User: How can an antibody grip a site where exposed strand backbone and aromatic rings lie among charges of both signs? The target is an ATP synthase F1 complex delta/epsilon subunit N-terminal domain-containing protein from Katanobacteria.

Target sequence: MLNTIPKDIKLFLNMQSQDRVFHKGGVETVTGLNDKGEFDILPQHANFISLVRNYIIIDKGLKTEKKFAIAKGILRTTKNRVDIFLD

Starting antibody Fv: VH: QVQLVQSGAEVKKPGASVKVSCKASGYTFDGYEIHWVRQAPGQGLEWMGRIDPLGGLTKYAPRLQDRVTMTRDTSTSTVYMELSSLRSEDTAVYYCARSTPPFMITGKNEFYWGQGTTVTVSS VL: DVVMTQSPLSLPVTLGQPASISCKSSQSVQLTPNFYLLNWFQQRPGQSPRRLIYKASDRDSGVPDRFSGSGSGTDFTLKISRVEAEDVGVYYCMQTLHSPATFGQGTRLEIK

Predicted structure:
Amino acid sequence: MLNTIPKDIKLFLNMQSQDRVFHKGGVETVTGLNDKGEFDILPQHANFISLVRNYIIIDKGLKTEKKFAIAKGILRTTKNRVDIFLD
Amino acid sequence: QVQLVQSGAEVKKPGASVKVSCKASGYTFDGYEIHWVRQAPGQGLEWMGRIDPLGGLTKYAPRLQDRVTMTRDTSTSTVYMELSSLRSEDTAVYYCARSTPPFMITGKNEFYWGQGTTVTVSS
Amino acid sequence: DVVMTQSPLSLPVTLGQPASISCKSSQSVQLTPNFYLLNWFQQRPGQSPRRLIYKASDRDSGVPDRFSGSGSGTDFTLKISRVEAEDVGVYYCMQTLHSPATFGQGTRLEIK
């Protein structure tokens, strides 16, 4: 069976603080840390809101991986969009 | 090879404005911060502000915020710093510097300086 | 503003001897454990600054291993194990955690 699912379905991540943009664009995955532990956001994830602390990882385990140190922030997903607002 | 090339020296009168350019080459323009730092003759380094080329957000030193404007032109990979209402104490060498965002852990951590632009303010 | 205080401001050193420069911040420059937003720069006479150290202790690319950085919290040190003639210049610490970013006053290293 041929794979006809578009391979370019991605999350759109906007990660910023009040005066700095950390990332704005398509990503494969977003990984955060909350009080229950590490969690991953994948494409077509349900709506989700969480505090995040210590780090955010973009594309964990891929060649395009980026890891950011953070103090704290709020992560929100809507459809295929992830918004992260950092302190 | 990353290079930051700044515009040439300027001589200005008090009350005028100056606009210094900083052209980045050698890789993609976005994903880094551009800082402006100045150094008066015989003095130390003074941070003026930064611009985020990805989002265009700026942060200025409070002492200069009423007189400084930083802008970008992504099509030419160039950042501009404009300082208005010049005074003699604004005589300095003005540097742009490009840095990896300070919070990014992965990848190369880079900090490169331009060659400097001398601005002389005299009556 | 976070004040960065360097000492000494003038540092005459004999060739081949060690040198040590202190930088103290008026507030912590630590983002997370073991992550300090503290840089060291060298400015040789007539040149643009060059970064030597970032994250308080990480050597920048191409920087000789005779340069080392250490410290935590508010107290930081740049050491040169054996001073060479090319090390003449002014050394600055810089913090980038707090806005505005701020530099120390500079330490002038000279060969005596």

Expert: It has to reconcile hydrogen bonding, nonpolar packing and charge within a small area. Every structure and outcome here comes from computation, with no affinity measured. Numbering runs sequentially along each chain.

At the start, heavy CDR3 forms backbone hydrogen bonds with target Lys67 and Ala69. Heavy Glu33 and Arg50 make salt bridges with target Arg20 and Asp19, respectively, while light Leu31 and Phe35 rest against target Ala69. Each trial is compared with the parent, the best design so far.

User: What happens with heavy p.Met104Asp, in CDR3?

Expert: The modelled interaction gets much stronger, and the edit is carried forward. Methionine packs against target Phe68. Aspartate keeps that contact and adds a salt bridge to target Lys66, which probably outweighs the packing lost elsewhere on target Asp19, Arg20 and Val21.

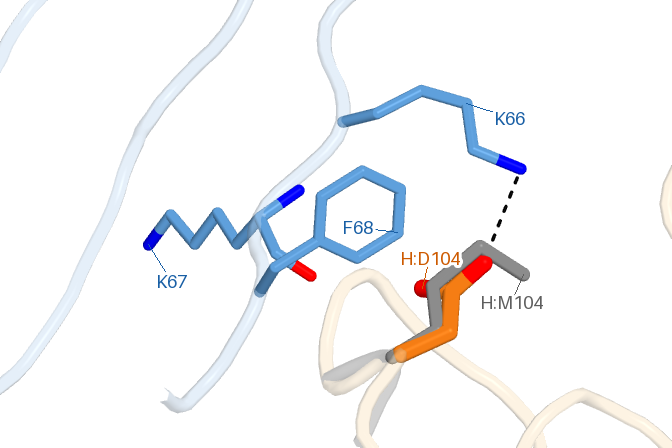
Heavy p.Met104Asp, with the old side chain gray, the new one orange, and target Lys66, Lys67 and Phe68 blue. Only one of the repeated predictions is pictured each time, with dashes for its possible hydrogen bonds; the text counts only contacts that most of the models share.

User: And light p.Phe35Trp, in CDR1?

Expert: This weakens the modelled interaction, so the parent stays. Phenylalanine lies against target Ala69, whereas tryptophan finds no consistent contact. The larger ring may fit poorly beside that small side chain.

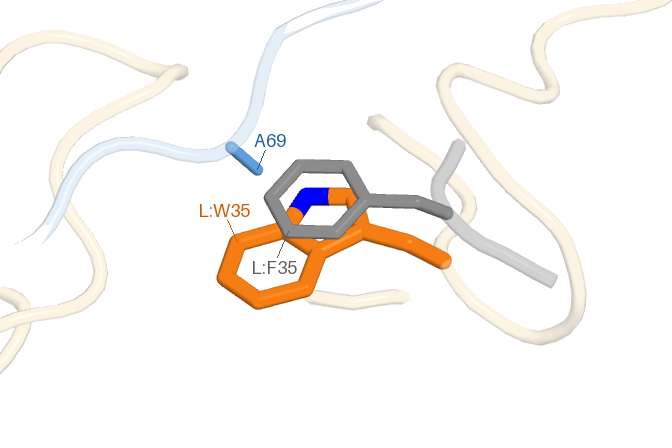
Light p.Phe35Trp beside target Ala69.

User: What about heavy p.Phe103Tyr with heavy p.Asp104Glu, both in CDR3?

Expert: The modelled interaction is weaker, and neither edit is kept. Tyrosine preserves the packing on target Arg20 and Phe22 and the backbone bond to target Ala69. Glutamate still touches target Phe68 but loses the salt bridge to target Lys66, and heavy Thr106 loses a backbone bond to target Lys67. The extra methylene may misplace the charge, though this trial cannot separate the edits.

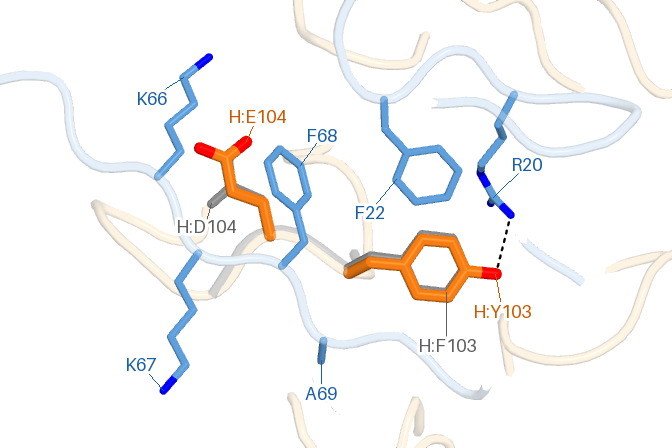
Heavy p.Phe103Tyr and p.Asp104Glu with target Arg20, Phe22, Lys66 and Phe68.

User: How do heavy p.Arg50Tyr, in CDR2, and heavy p.Ile105Pro, in CDR3, fare together?

Expert: They leave the modelled interaction much weaker and are dropped. In the parent, heavy Arg50 hydrogen-bonds to the backbone of target Asp19, while heavy Ile105 pairs with the backbone of target Lys67 and packs along that strand. The variant cannot be placed reliably on the target. Proline lacks an amide hydrogen and could disrupt strand pairing, but either edit may be responsible.

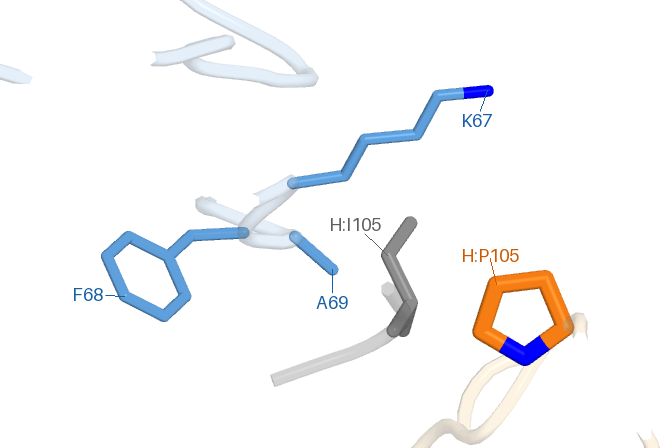
Heavy p.Ile105Pro, laid onto the parent's pose, with target Lys67, Phe68 and Ala69.

User: What does heavy p.Pro101Phe do in CDR3?

Expert: It strengthens the modelled interaction and becomes part of the parent. Proline has no lasting contact with the target, but phenylalanine reaches target Arg20, Phe22 and Phe68, apparently filling unused space between them. Light Ser99 also gains a hydrogen bond to target Asp19, while heavy Arg50 loses its bond to that residue's backbone and heavy Leu54 leaves target Val21 and His23.

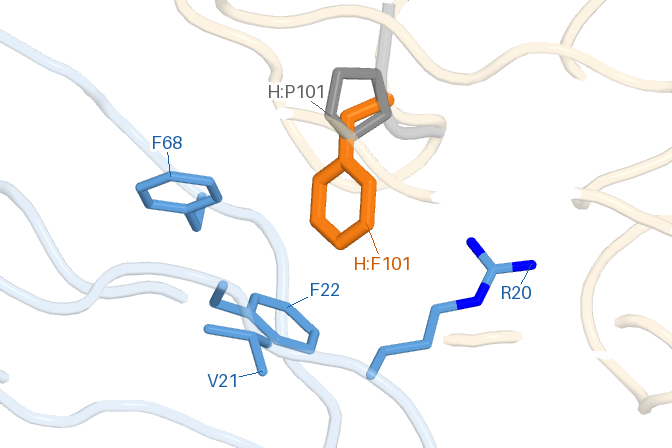
Heavy p.Pro101Phe among target Arg20, Val21, Phe22 and Phe68.

User: And heavy p.Phe101Leu at the same position?

Expert: The modelled interaction becomes much weaker, so phenylalanine stays. Of the ring's three partners, leucine retains only target Phe22, although heavy Pro102 picks up target Arg20. Being hydrophobic seems insufficient without the ring's reach and flat face.

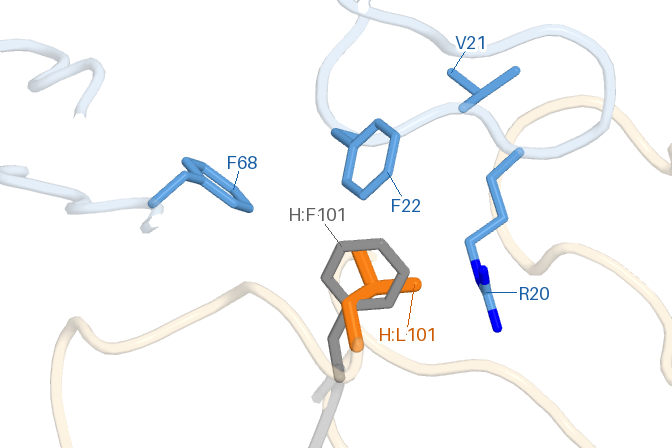
Heavy p.Phe101Leu with target Arg20, Phe22 and Phe68.

User: What comes of heavy p.Phe101Tyr plus heavy p.Asp104Leu?

Expert: A much weaker modelled interaction results, and the parent stands. Tyrosine keeps target Phe22 and Phe68 and hydrogen-bonds to target Lys66, but gives up target Arg20. Leucine touches target Lys66 and Phe68, whereas aspartate in this parent's model touches only the latter. Removing a negative charge near lysine may be costly, as may the ring's altered contacts; their shares are unknown.

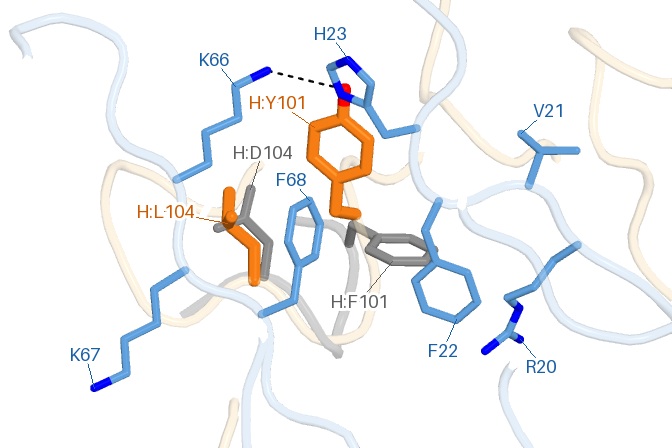
Heavy p.Phe101Tyr and p.Asp104Leu near target Arg20, Phe22, Lys66 and Phe68.

User: How about heavy p.Phe103Glu?

Expert: The modelled interaction weakens, and the edit is set aside. Glutamate trades packing on target Arg20 for a salt bridge, keeping the contact with target Phe22 and the backbone bond to target Ala69. However, heavy Phe101 loses target Phe68, and light Ser99 loses target Asp19. The new charge pair may not repay the cost of removing a ring and stripping water from a carboxylate.

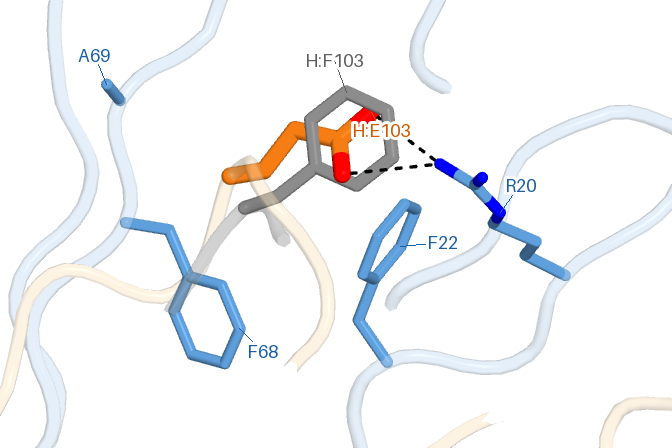
Heavy p.Phe103Glu beside target Arg20, Phe22 and Ala69.

User: What is the effect of heavy p.Ile105Trp?

Expert: It makes the modelled interaction much weaker, so isoleucine remains. Tryptophan keeps the backbone bond to target Lys67 and the packing on target Lys67 and Ala69, but both it and heavy Phe101 lose target Phe68. Light Leu31 also loses target Ile70. The added bulk plausibly disturbs the fit along the strand, despite new heavy CDR2 contacts with target Arg20 and Val21.

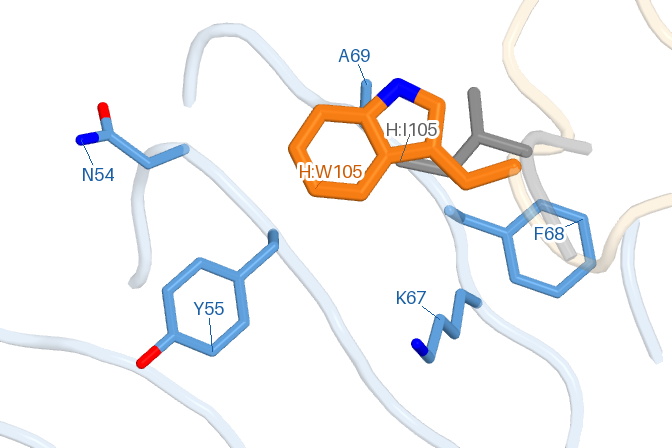
Heavy p.Ile105Trp with target Lys67, Phe68 and Ala69.

User: And heavy p.Phe101Val?

Expert: Here the modelled interaction is far weaker, and the parent is unchanged. Like leucine, valine reaches only target Phe22, leaving target Arg20 to heavy Pro102. It appears too short to span the space that the ring covers.

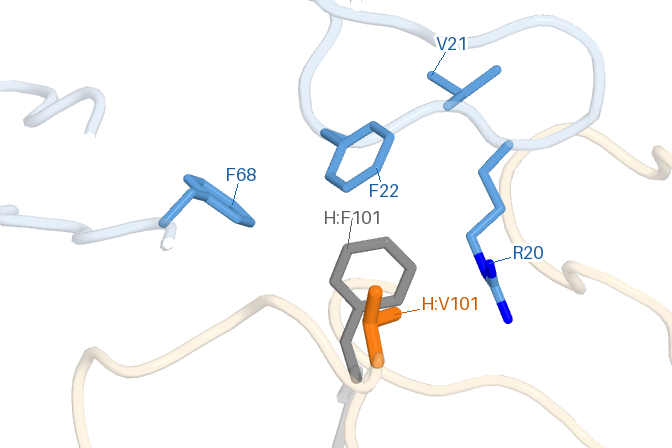
Heavy p.Phe101Val near target Arg20, Phe22 and Phe68.

User: What about heavy p.Arg50Asn combined with heavy p.Phe103Ile?

Expert: The pair weakens the modelled interaction greatly and is discarded. In the parent, heavy Arg50 forms a salt bridge with target Asp19, and heavy Phe103 lies against target Arg20 and Phe22. The edits remove that charge and that ring, but no dependable arrangement of the complex emerges to show which matters more.

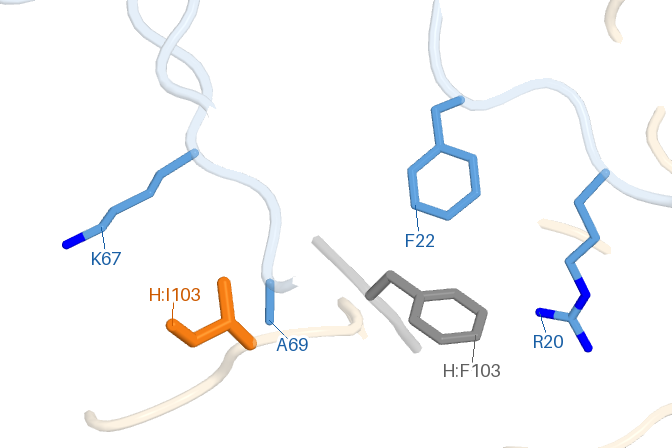
Heavy p.Phe103Ile, superimposed on the parent's pose, with target Arg20, Phe22 and Ala69.

User: And heavy p.Arg50Val with p.Leu31Lys in light CDR1?

Expert: The modelled interaction gets much weaker, and neither is retained. Valine cannot replace the arginine's salt bridge to target Asp19, and lysine puts a charge where leucine covers nonpolar target Ala69, Ile70 and Ala71. Either could hurt, but the variant's placement is too uncertain to read new contacts.

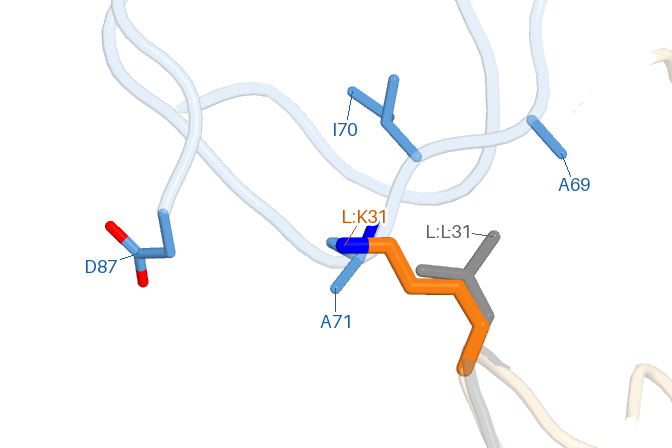
Light p.Leu31Lys, overlaid on the parent's pose, with target Ala69, Ile70 and Ala71.

User: How does heavy p.Phe103Tyr fare with p.Thr32Leu in light CDR1?

Expert: The modelled interaction gets stronger, and both edits enter the parent. Threonine only grazes target Asn54, Ile70 and Ala71, whereas leucine settles against the first two. Tyrosine keeps target Phe22 and the backbone bond to target Ala69 but loses packing on target Arg20. Leucine's fuller contact is a plausible source of the gain, though neither edit is tested alone.

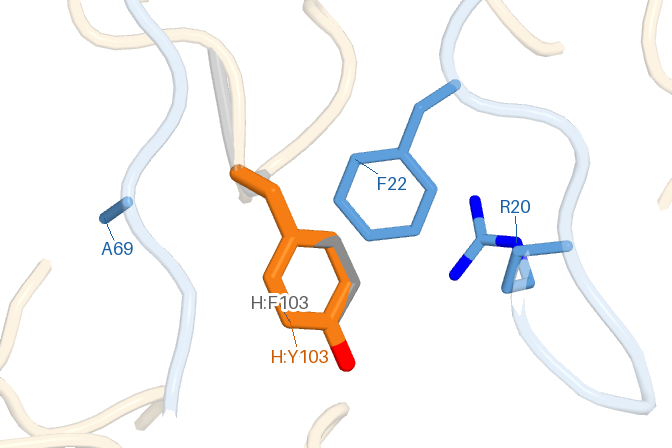
Heavy p.Phe103Tyr with target Arg20, Phe22 and Ala69.

User: What follows from heavy p.Asp52Arg, in CDR2?

Expert: A far weaker modelled interaction, so aspartate is kept. It only brushes target Val21, yet with arginine the antibody has no well-defined position on the target. A long, positive side chain near target Arg20 and heavy Arg50 may bring repulsion or crowding, which the contacts cannot confirm.

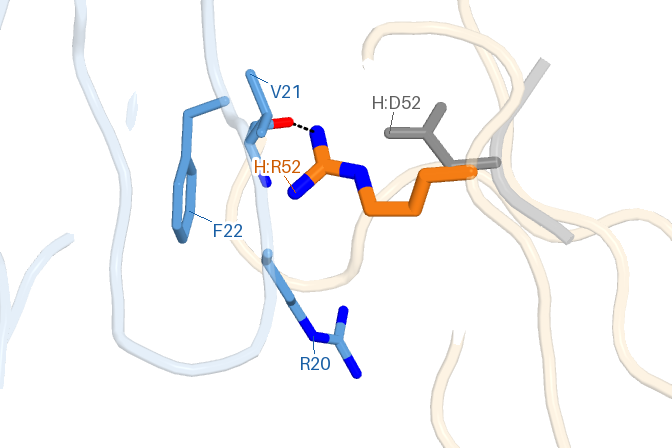
Heavy p.Asp52Arg beside target Arg20, Val21 and Phe22.

User: What about heavy p.Phe101Ile and heavy p.Thr106Ser, both in CDR3?

Expert: Together they make the modelled interaction much weaker and are not carried forward. Isoleucine holds target Arg20 and Phe22 but misses target Phe68. Serine preserves threonine's packing on target Lys66 and its hydrogen bonds to the backbone of target Lys67. Elsewhere, light Leu32 loses target Ile70. The missing ring is the likelier cause, given the earlier single edits, but serine may contribute.

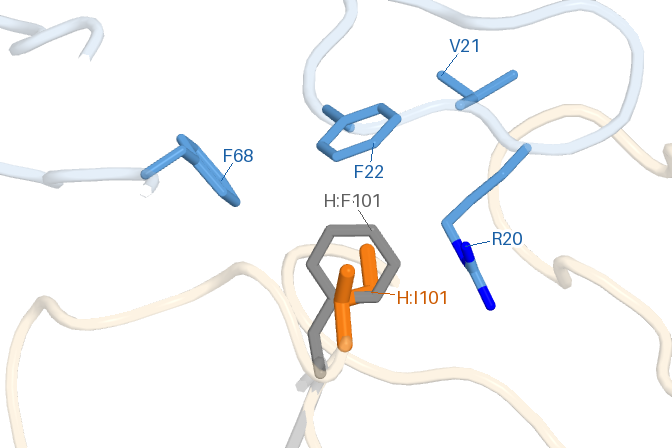
Heavy p.Phe101Ile among target Arg20, Phe22 and Phe68.

User: And light p.Leu32Lys?

Expert: The modelled interaction comes out weaker, so leucine stays. Lysine still touches target Asn54 and adds hydrogen bonds to its side chain and backbone, but loses target Ile70. Those bonds must compete with water and seem to be worth less here than nonpolar packing.

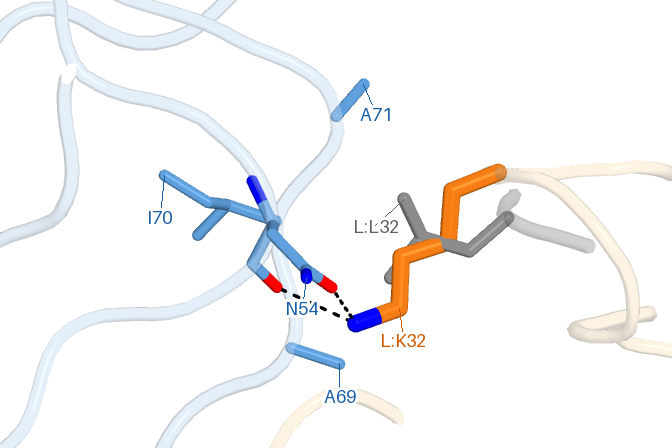
Light p.Leu32Lys with target Asn54 and Ile70.

User: What does heavy p.Asp104Gln do?

Expert: It sharply weakens the modelled interaction, and aspartate remains. Glutamine keeps the contact with target Phe68 but cannot form the salt bridge to target Lys66. Light Ser99 also loses its bond to target Asp19. Taken with methionine, glutamate and leucine, this suggests that both negative charge and short length matter here.

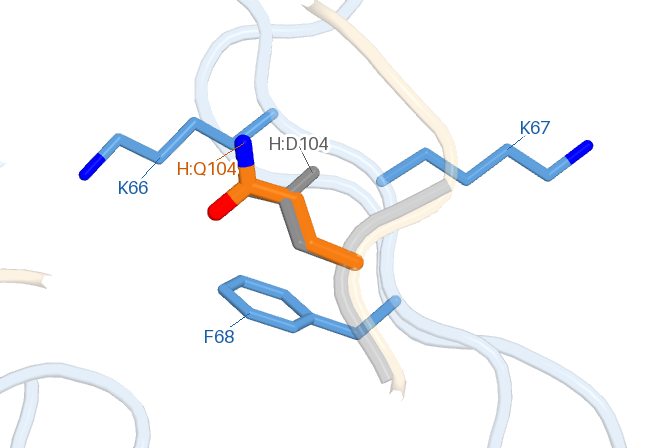
Heavy p.Asp104Gln near target Lys66, Lys67 and Phe68.

User: Which design is best overall?

Expert: The one carrying heavy p.Pro101Phe, p.Phe103Tyr and p.Met104Asp with light p.Thr32Leu. Its modelled interaction is much stronger than the starting design's, and its interface is predicted with confidence.

Final design: VH: QVQLVQSGAEVKKPGASVKVSCKASGYTFDGYEIHWVRQAPGQGLEWMGRIDPLGGLTKYAPRLQDRVTMTRDTSTSTVYMELSSLRSEDTAVYYCARSTFPYDITGKNEFYWGQGTTVTVSS VL: DVVMTQSPLSLPVTLGQPASISCKSSQSVQLLPNFYLLNWFQQRPGQSPRRLIYKASDRDSGVPDRFSGSGSGTDFTLKISRVEAEDVGVYYCMQTLHSPATFGQGTRLEIK

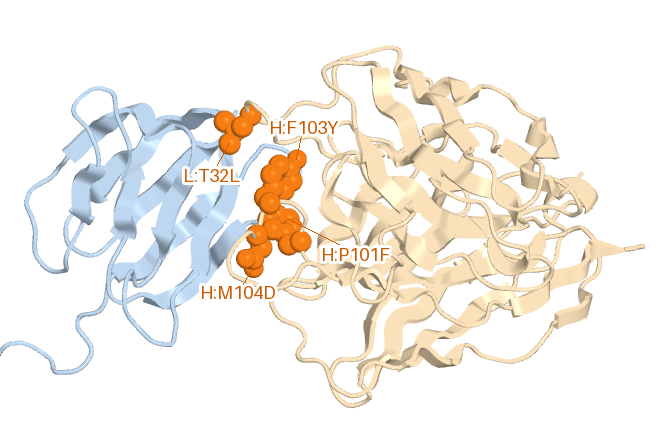
The whole final complex, with the target pale blue, the binder pale orange and side chains that differ from the start as orange spheres.

User: So what does this target want from a binder?

Expert: The predictions favor a heavy CDR3 that pairs with the target's strand, with the backbone of heavy 103 bonded to target Ala69 and that of heavy 105 and 106 to target Lys67. On that frame, they favor phenylalanine at heavy 101 to span target Arg20, Phe22 and Phe68, and aspartate at heavy 104 to meet target Lys66. Heavy 103 does best with an aromatic ring against target Phe22, and heavy 105 with isoleucine along the strand.

Around this core, the preferred model has leucines at light 31 and 32 and phenylalanine at light 35 covering target Ala69 to Ala71. It also keeps heavy Glu33, Arg50 and Asp52 by the target loop bearing Arg20, although heavy Arg50 is only ever replaced alongside another edit.

The predictions argue against aliphatic residues at heavy 101, neutral or longer side chains at heavy 104, tryptophan at heavy 105 or light 35, and arginine at heavy 52. They also disfavor trading packing for a new polar contact, as with glutamate at heavy 103 or lysine at light 32.